# Minibinder variants against a cyanobacterial 4VR domain-containing protein

Target, the 4-vinyl reductase 4VR domain-containing protein from Cyanophyceae: MISVADLIKENRVPSNFFDYNAYVKGDLEIGLLENRRGDRLIAVPDTLISSLYAGLAKETGQASRLVLFNCGKWWGKNFYTRFTESLEEYYSQSLAEMDMITFIQSLKECWLTHGWGKFEFDPQYQAQGFILVKTYNSPYVRAIAGNTLPTGYLESGILTSFFTRLTGRELLAVQTTCESLGASCNTYIIGLSERLQIVDSFLAEGLTHETILQRVLK

Starting design, a 67-residue minibinder: MSEEEKEKLRKILKELRSLKEKGINMKKMSPLNFMKVILNGSYPLTEDEEYRELLKEAIELIEELMQ

The site combined nonpolar target residues, including Met100, Phe103, Phe121, Ile131, Phe163 and Leu166, with polar ones such as Gln126, Arg169, Glu194 and Arg195. The binder's second helix lay across this surface, and the loop before it ran alongside target residues Ala96 to Met100.

All structures, and all gains or losses in binding, were computed rather than measured. Each variant was built on and compared with the template, meaning the best design up to that point.

## 1. Met35 to Tyr

Predicted binding was essentially unchanged, and the starting design remained the template. In the second helix, methionine had rested against target Thr167, whereas tyrosine met target Arg169. Binder Ile12 and Tyr51 lost their contacts with that arginine, while binder Asn40 gained a hydrogen bond to the backbone of target Gln126. Gains and losses may have cancelled.

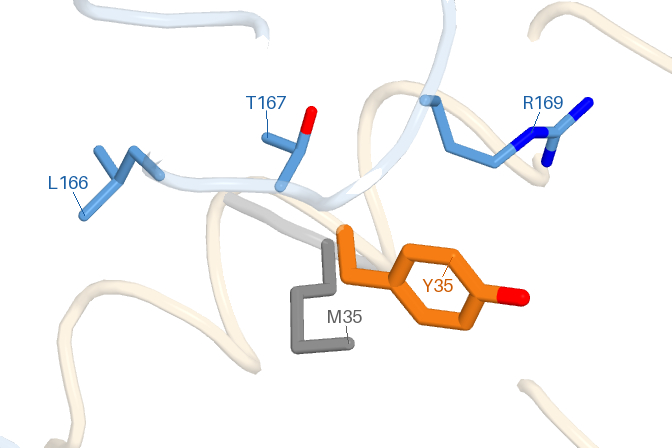
Met35 to Tyr, with the old side chain in gray, the new one in orange, and target Leu166, Thr167 and Arg169 in blue. Here and below, any dashes link polar atoms that lie close in one sampled model; the text follows the consensus of the predictions, so the two can differ.

## 2. Leu32 to Arg and Leu45 to Arg

Computed binding went down, and both leucines were retained. From the second helix, Leu32 had touched target Ala96, and Leu45 target Leu192, Glu194 and Arg195. The variant could not be placed reliably on the target. Lost nonpolar contact or repulsion from target Arg195 could be responsible, but neither mutation was tested alone.

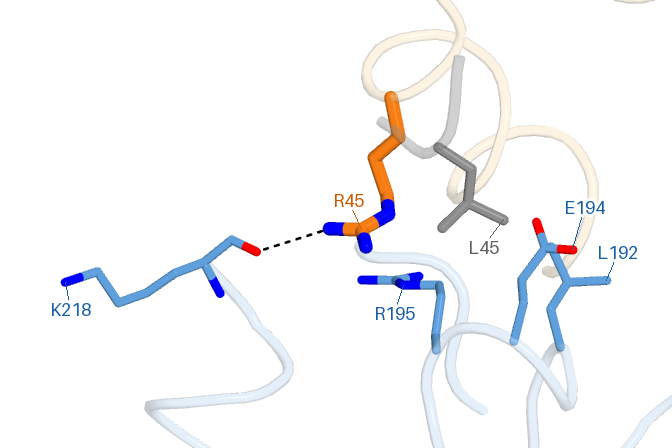
Leu45 to Arg, near target Leu192, Glu194, Arg195 and Lys218.

## 3. Lys28 to Asn and Asn33 to Phe

This pair was predicted to improve binding greatly, and the variant became the template. In the loop, Lys28 had lacked a steady partner, while Asn28 formed a backbone-to-backbone hydrogen bond with target Met100. On the helix, Asn33 had only grazed that methionine, but Phe33 lay against target Met100, Phe121, Pro123, Gln126 and Ile131.

Covering this largely nonpolar patch with an aromatic ring is a plausible source of the gain. However, the mutations came together and the binder shifted on the target, so neither can take sole credit.

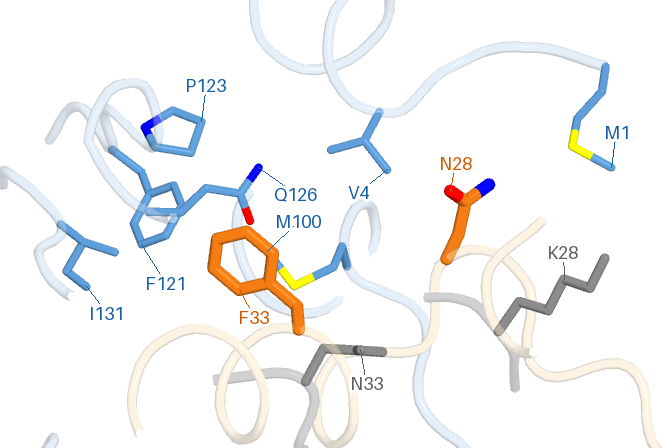
Asn33 to Phe and Lys28 to Asn, with target residues including Met100, Phe121, Pro123, Gln126 and Ile131.

## 4. Phe34 to Leu

Predicted binding was sharply reduced, so Phe34 stayed. Its ring had reached from the second helix to target Met100, Phe103, Phe121, Phe163, Leu166 and Thr167. Leucine kept only Leu166 and Thr167, and binder Phe33 lost target Ile131. Although hydrophobic, leucine was apparently too small to reach the target's aromatic cluster.

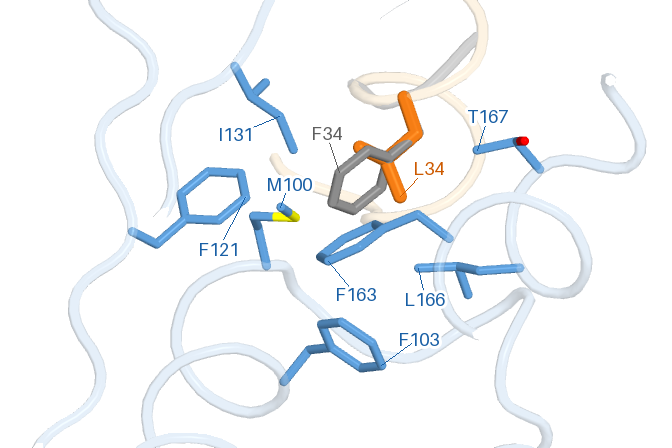
Phe34 to Leu, among target Met100, Phe103, Phe121, Phe163, Leu166 and Thr167.

## 5. Ser42 to Pro

The mutation was predicted to be strongly deleterious and was dropped. Ser42 had made only glancing contact with target Arg169 and Leu192, and the proline variant gave no dependable model of the complex. Such light contacts hardly explain the loss. More likely proline, which lacks a backbone amide hydrogen, distorted the second helix.

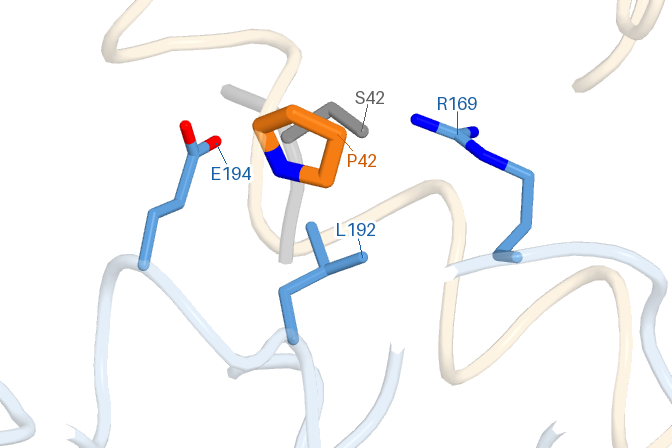
Ser42 to Pro, beside target Arg169, Leu192 and Glu194.

## 6. Phe33 to Tyr and Ile38 to Trp

Together these were predicted to impair binding, and neither was kept. Tyr33 gained a hydrogen bond to target Gln126 but gave up target Pro123 and Ile131. Trp38 preserved the isoleucine's contacts with target Thr167, Arg169 and Leu192 but lost Leu171. Either larger side chain may have fitted less closely, and their effects could not be separated.

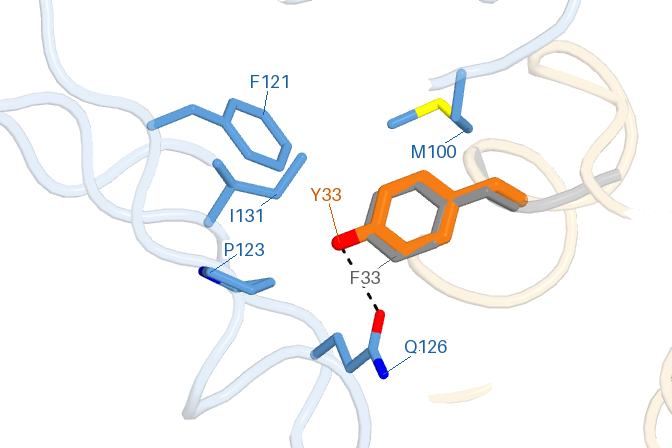
Phe33 to Tyr, with target Met100, Phe121, Pro123, Gln126 and Ile131.

## 7. Ser30 to Met

Computed binding went up, and Met30 entered the template. At the start of the second helix, serine had touched target Met100 and Phe103 and hydrogen-bonded through its side chain to the backbone of target Met98. Methionine gave up that bond, kept the backbone pairing with Met98, and extended the contacts to target Leu95 and Leu166. The added nonpolar burial probably outweighed the lost polar contact.

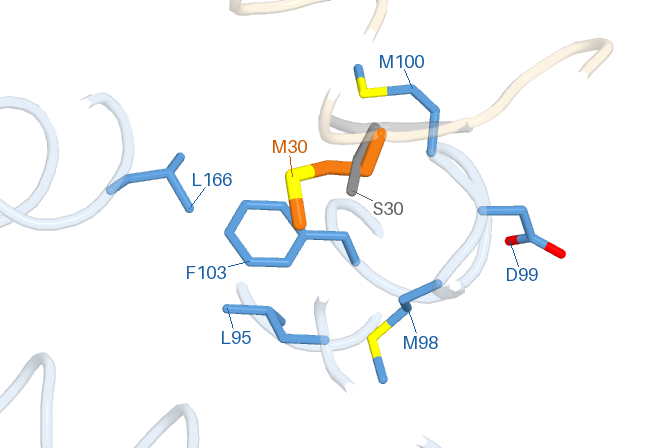
Ser30 to Met, amid target Leu95, Met98, Met100, Phe103 and Leu166.

## 8. Met29 to Val and Asn40 to Phe

The pair was predicted to be neutral and was not carried forward. In the loop, Met29 had leaned on target Glu97, whereas valine merely brushed target Ala96, Met98 and Asp99. On the helix, Phe40 still touched target Ala127 but lost the asparagine's hydrogen bond to the backbone of target Gln126. These losses do not explain the level result.

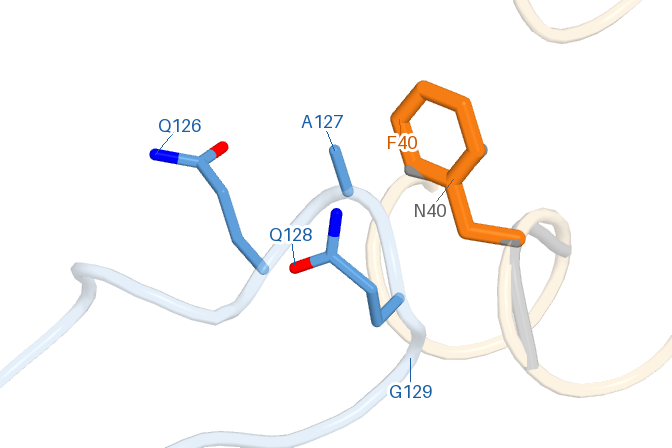
Asn40 to Phe, next to target Gln126, Ala127, Gln128 and Gly129.

## 9. Pro31 to Gln

Computed binding stayed about the same, and the template kept Pro31. Both residues rested on target Ala96 from the first turn of the second helix. The longer polar side chain found no new partner.

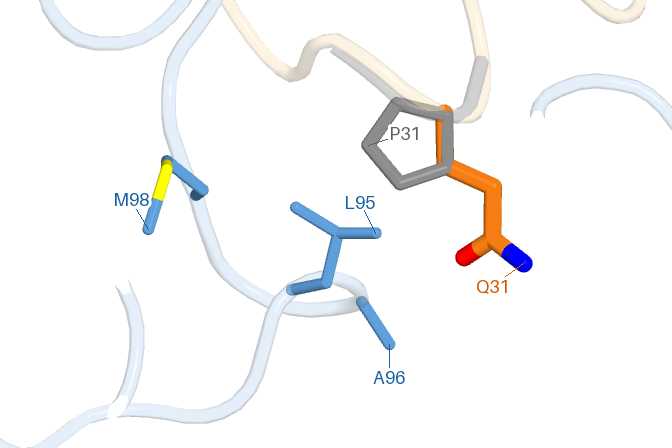
Pro31 to Gln, near target Leu95, Ala96 and Met98.

## 10. Val37 to Glu

Computed binding fell steeply, and the mutation was discarded. Midway along the second helix, valine had fitted against target Gln126, Gly129, Phe130 and Ile131. With glutamate, the binder's position was uncertain. Burying a carboxylate here without a compensating charge would probably be costly.

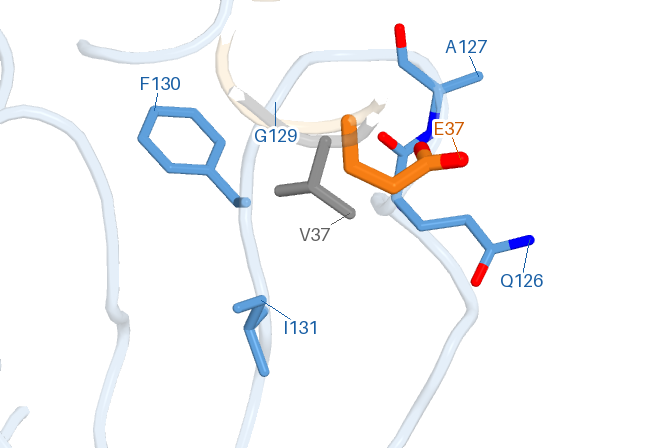
Val37 to Glu, facing target Gln126, Gly129, Phe130 and Ile131.

## 11. Lys36 to Tyr

Predicted binding was improved, making this variant the template. Lys36 had scarcely reached target Gln126 from the second helix, while tyrosine lay against both Gln126 and Ala127. A flat, rigid ring may cover this surface better than a flexible charged chain. The gain came even though binder Ile38 lost contact with target Leu192.

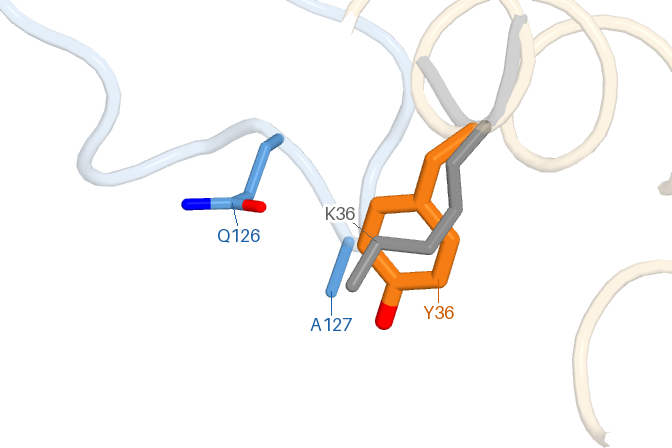
Lys36 to Tyr, beside target Gln126 and Ala127.

## 12. Pro31 to Ser

This mutation left predicted binding about level, so proline again stayed. Serine preserved the contact with target Ala96 and added a hydrogen bond to its backbone. That bond may simply have replaced one to water, for little net benefit.

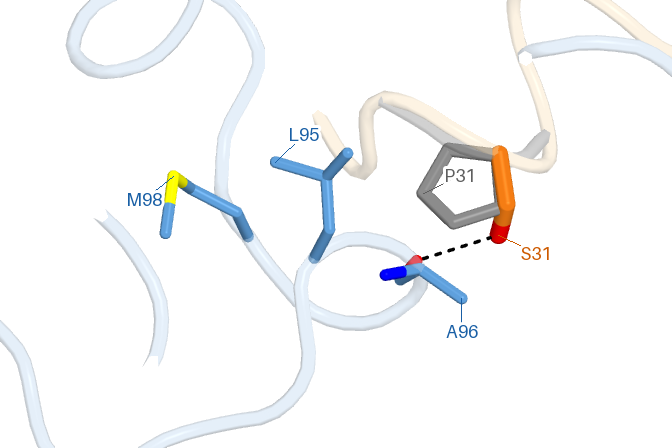
Pro31 to Ser, with target Leu95, Ala96 and Met98.

## 13. Met29 to Asn

The change was predicted to be beneficial and joined the template. Methionine had lain along target Glu97, Met98 and Asp99, whereas asparagine hydrogen-bonded to the backbone of target Ala96. Binder Ile38 regained target Leu192, and binder Tyr36 lost target Ala127. A short polar side chain may anchor the loop beside this acidic stretch in a way unavailable to methionine or valine.

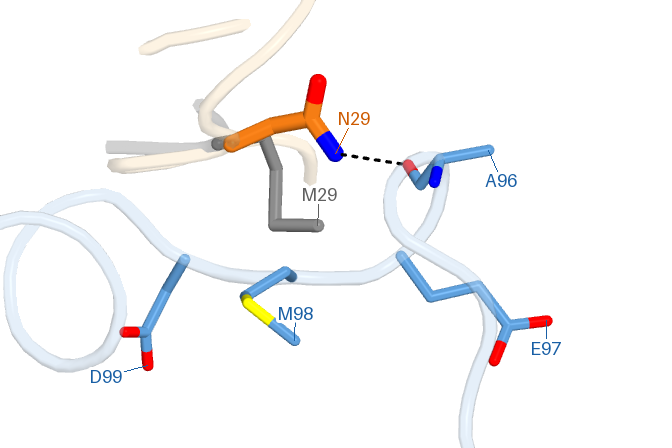
Met29 to Asn, alongside target Ala96, Glu97, Met98 and Asp99.

## 14. Met30 to Ser

Restoring serine reduced predicted binding, and Met30 was retained. The backbone bond to target Met98 and the contact with Met100 survived, but contacts from this position to target Leu95, Phe103 and Leu166 disappeared. Binder Phe34 picked up Phe103, evidently without making up the difference. This agreed with variant 7 in suggesting that methionine's nonpolar reach mattered.

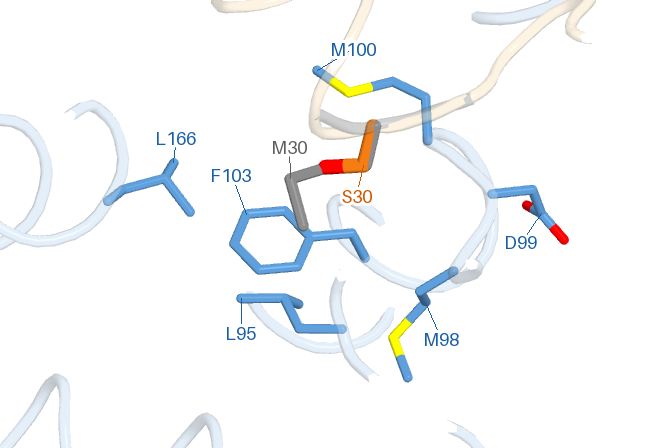
Met30 to Ser, among target Leu95, Met98, Met100, Phe103 and Leu166.

## 15. Phe34 to Lys

Lysine was predicted to impair binding, and the template stood. It touched target Leu166 and hydrogen-bonded to that residue's backbone, but lost the ring's contacts with target Met100, Phe121, Phe163 and Thr167. Binder Asn29 and Met30 also lost their hydrogen bonds to the target. As with leucine, leaving the aromatic cluster uncovered was the likely cost, although the different templates prevent a direct ranking of the two substitutions.

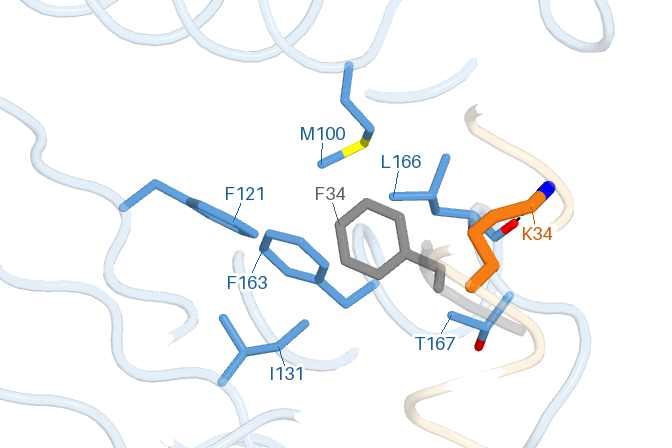
Phe34 to Lys, with target Met100, Phe121, Phe163, Leu166 and Thr167.

## The resulting design and what the target favors

The best design overall was variant 13: MSEEEKEKLRKILKELRSLKEKGINMKNNMPLFFMYVILNGSYPLTEDEEYRELLKEAIELIEELMQ

It carried Lys28 to Asn, Met29 to Asn, Ser30 to Met, Asn33 to Phe and Lys36 to Tyr. Its predicted binding was far better than that of the starting design, and its interface was modelled with confidence.

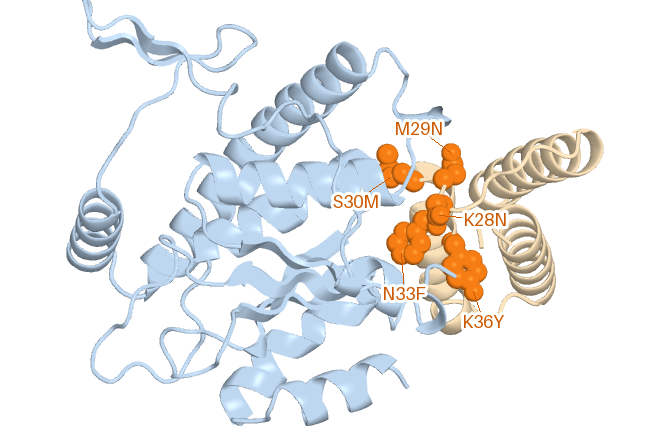
The whole final complex, with the target in pale blue, the binder in pale orange, and side chains that differ from the start as orange spheres.

The predictions favored a helix with a closely fitted nonpolar face. On the binder, this meant methionine at 30 reaching target Leu95 and Phe103, phenylalanines at 33 and 34 covering target Met100 and Phe121, and a compact valine at 37 against target Gly129 to Ile131. Binder Ile38 and Leu45 extended the face toward target Leu192 and Arg195, although they, like position 33, were changed only in pairs.

Around that face, the models favored tyrosine at binder position 36 over target Gln126, and a loop bonded to the target backbone through the main chain at 28 and an asparagine at 29. Binder position 31 tolerated glutamine and serine, and 35 tolerated tyrosine.

The predictions argued against a smaller or charged residue at binder position 34, serine at 30, glutamate at 37 and proline at 42. They also disfavored paired arginines at 32 and 45, and enlarging 33 and 38 together. An added hydrogen bond did not reliably raise computed binding, particularly when nonpolar contacts at the center of the site were lost.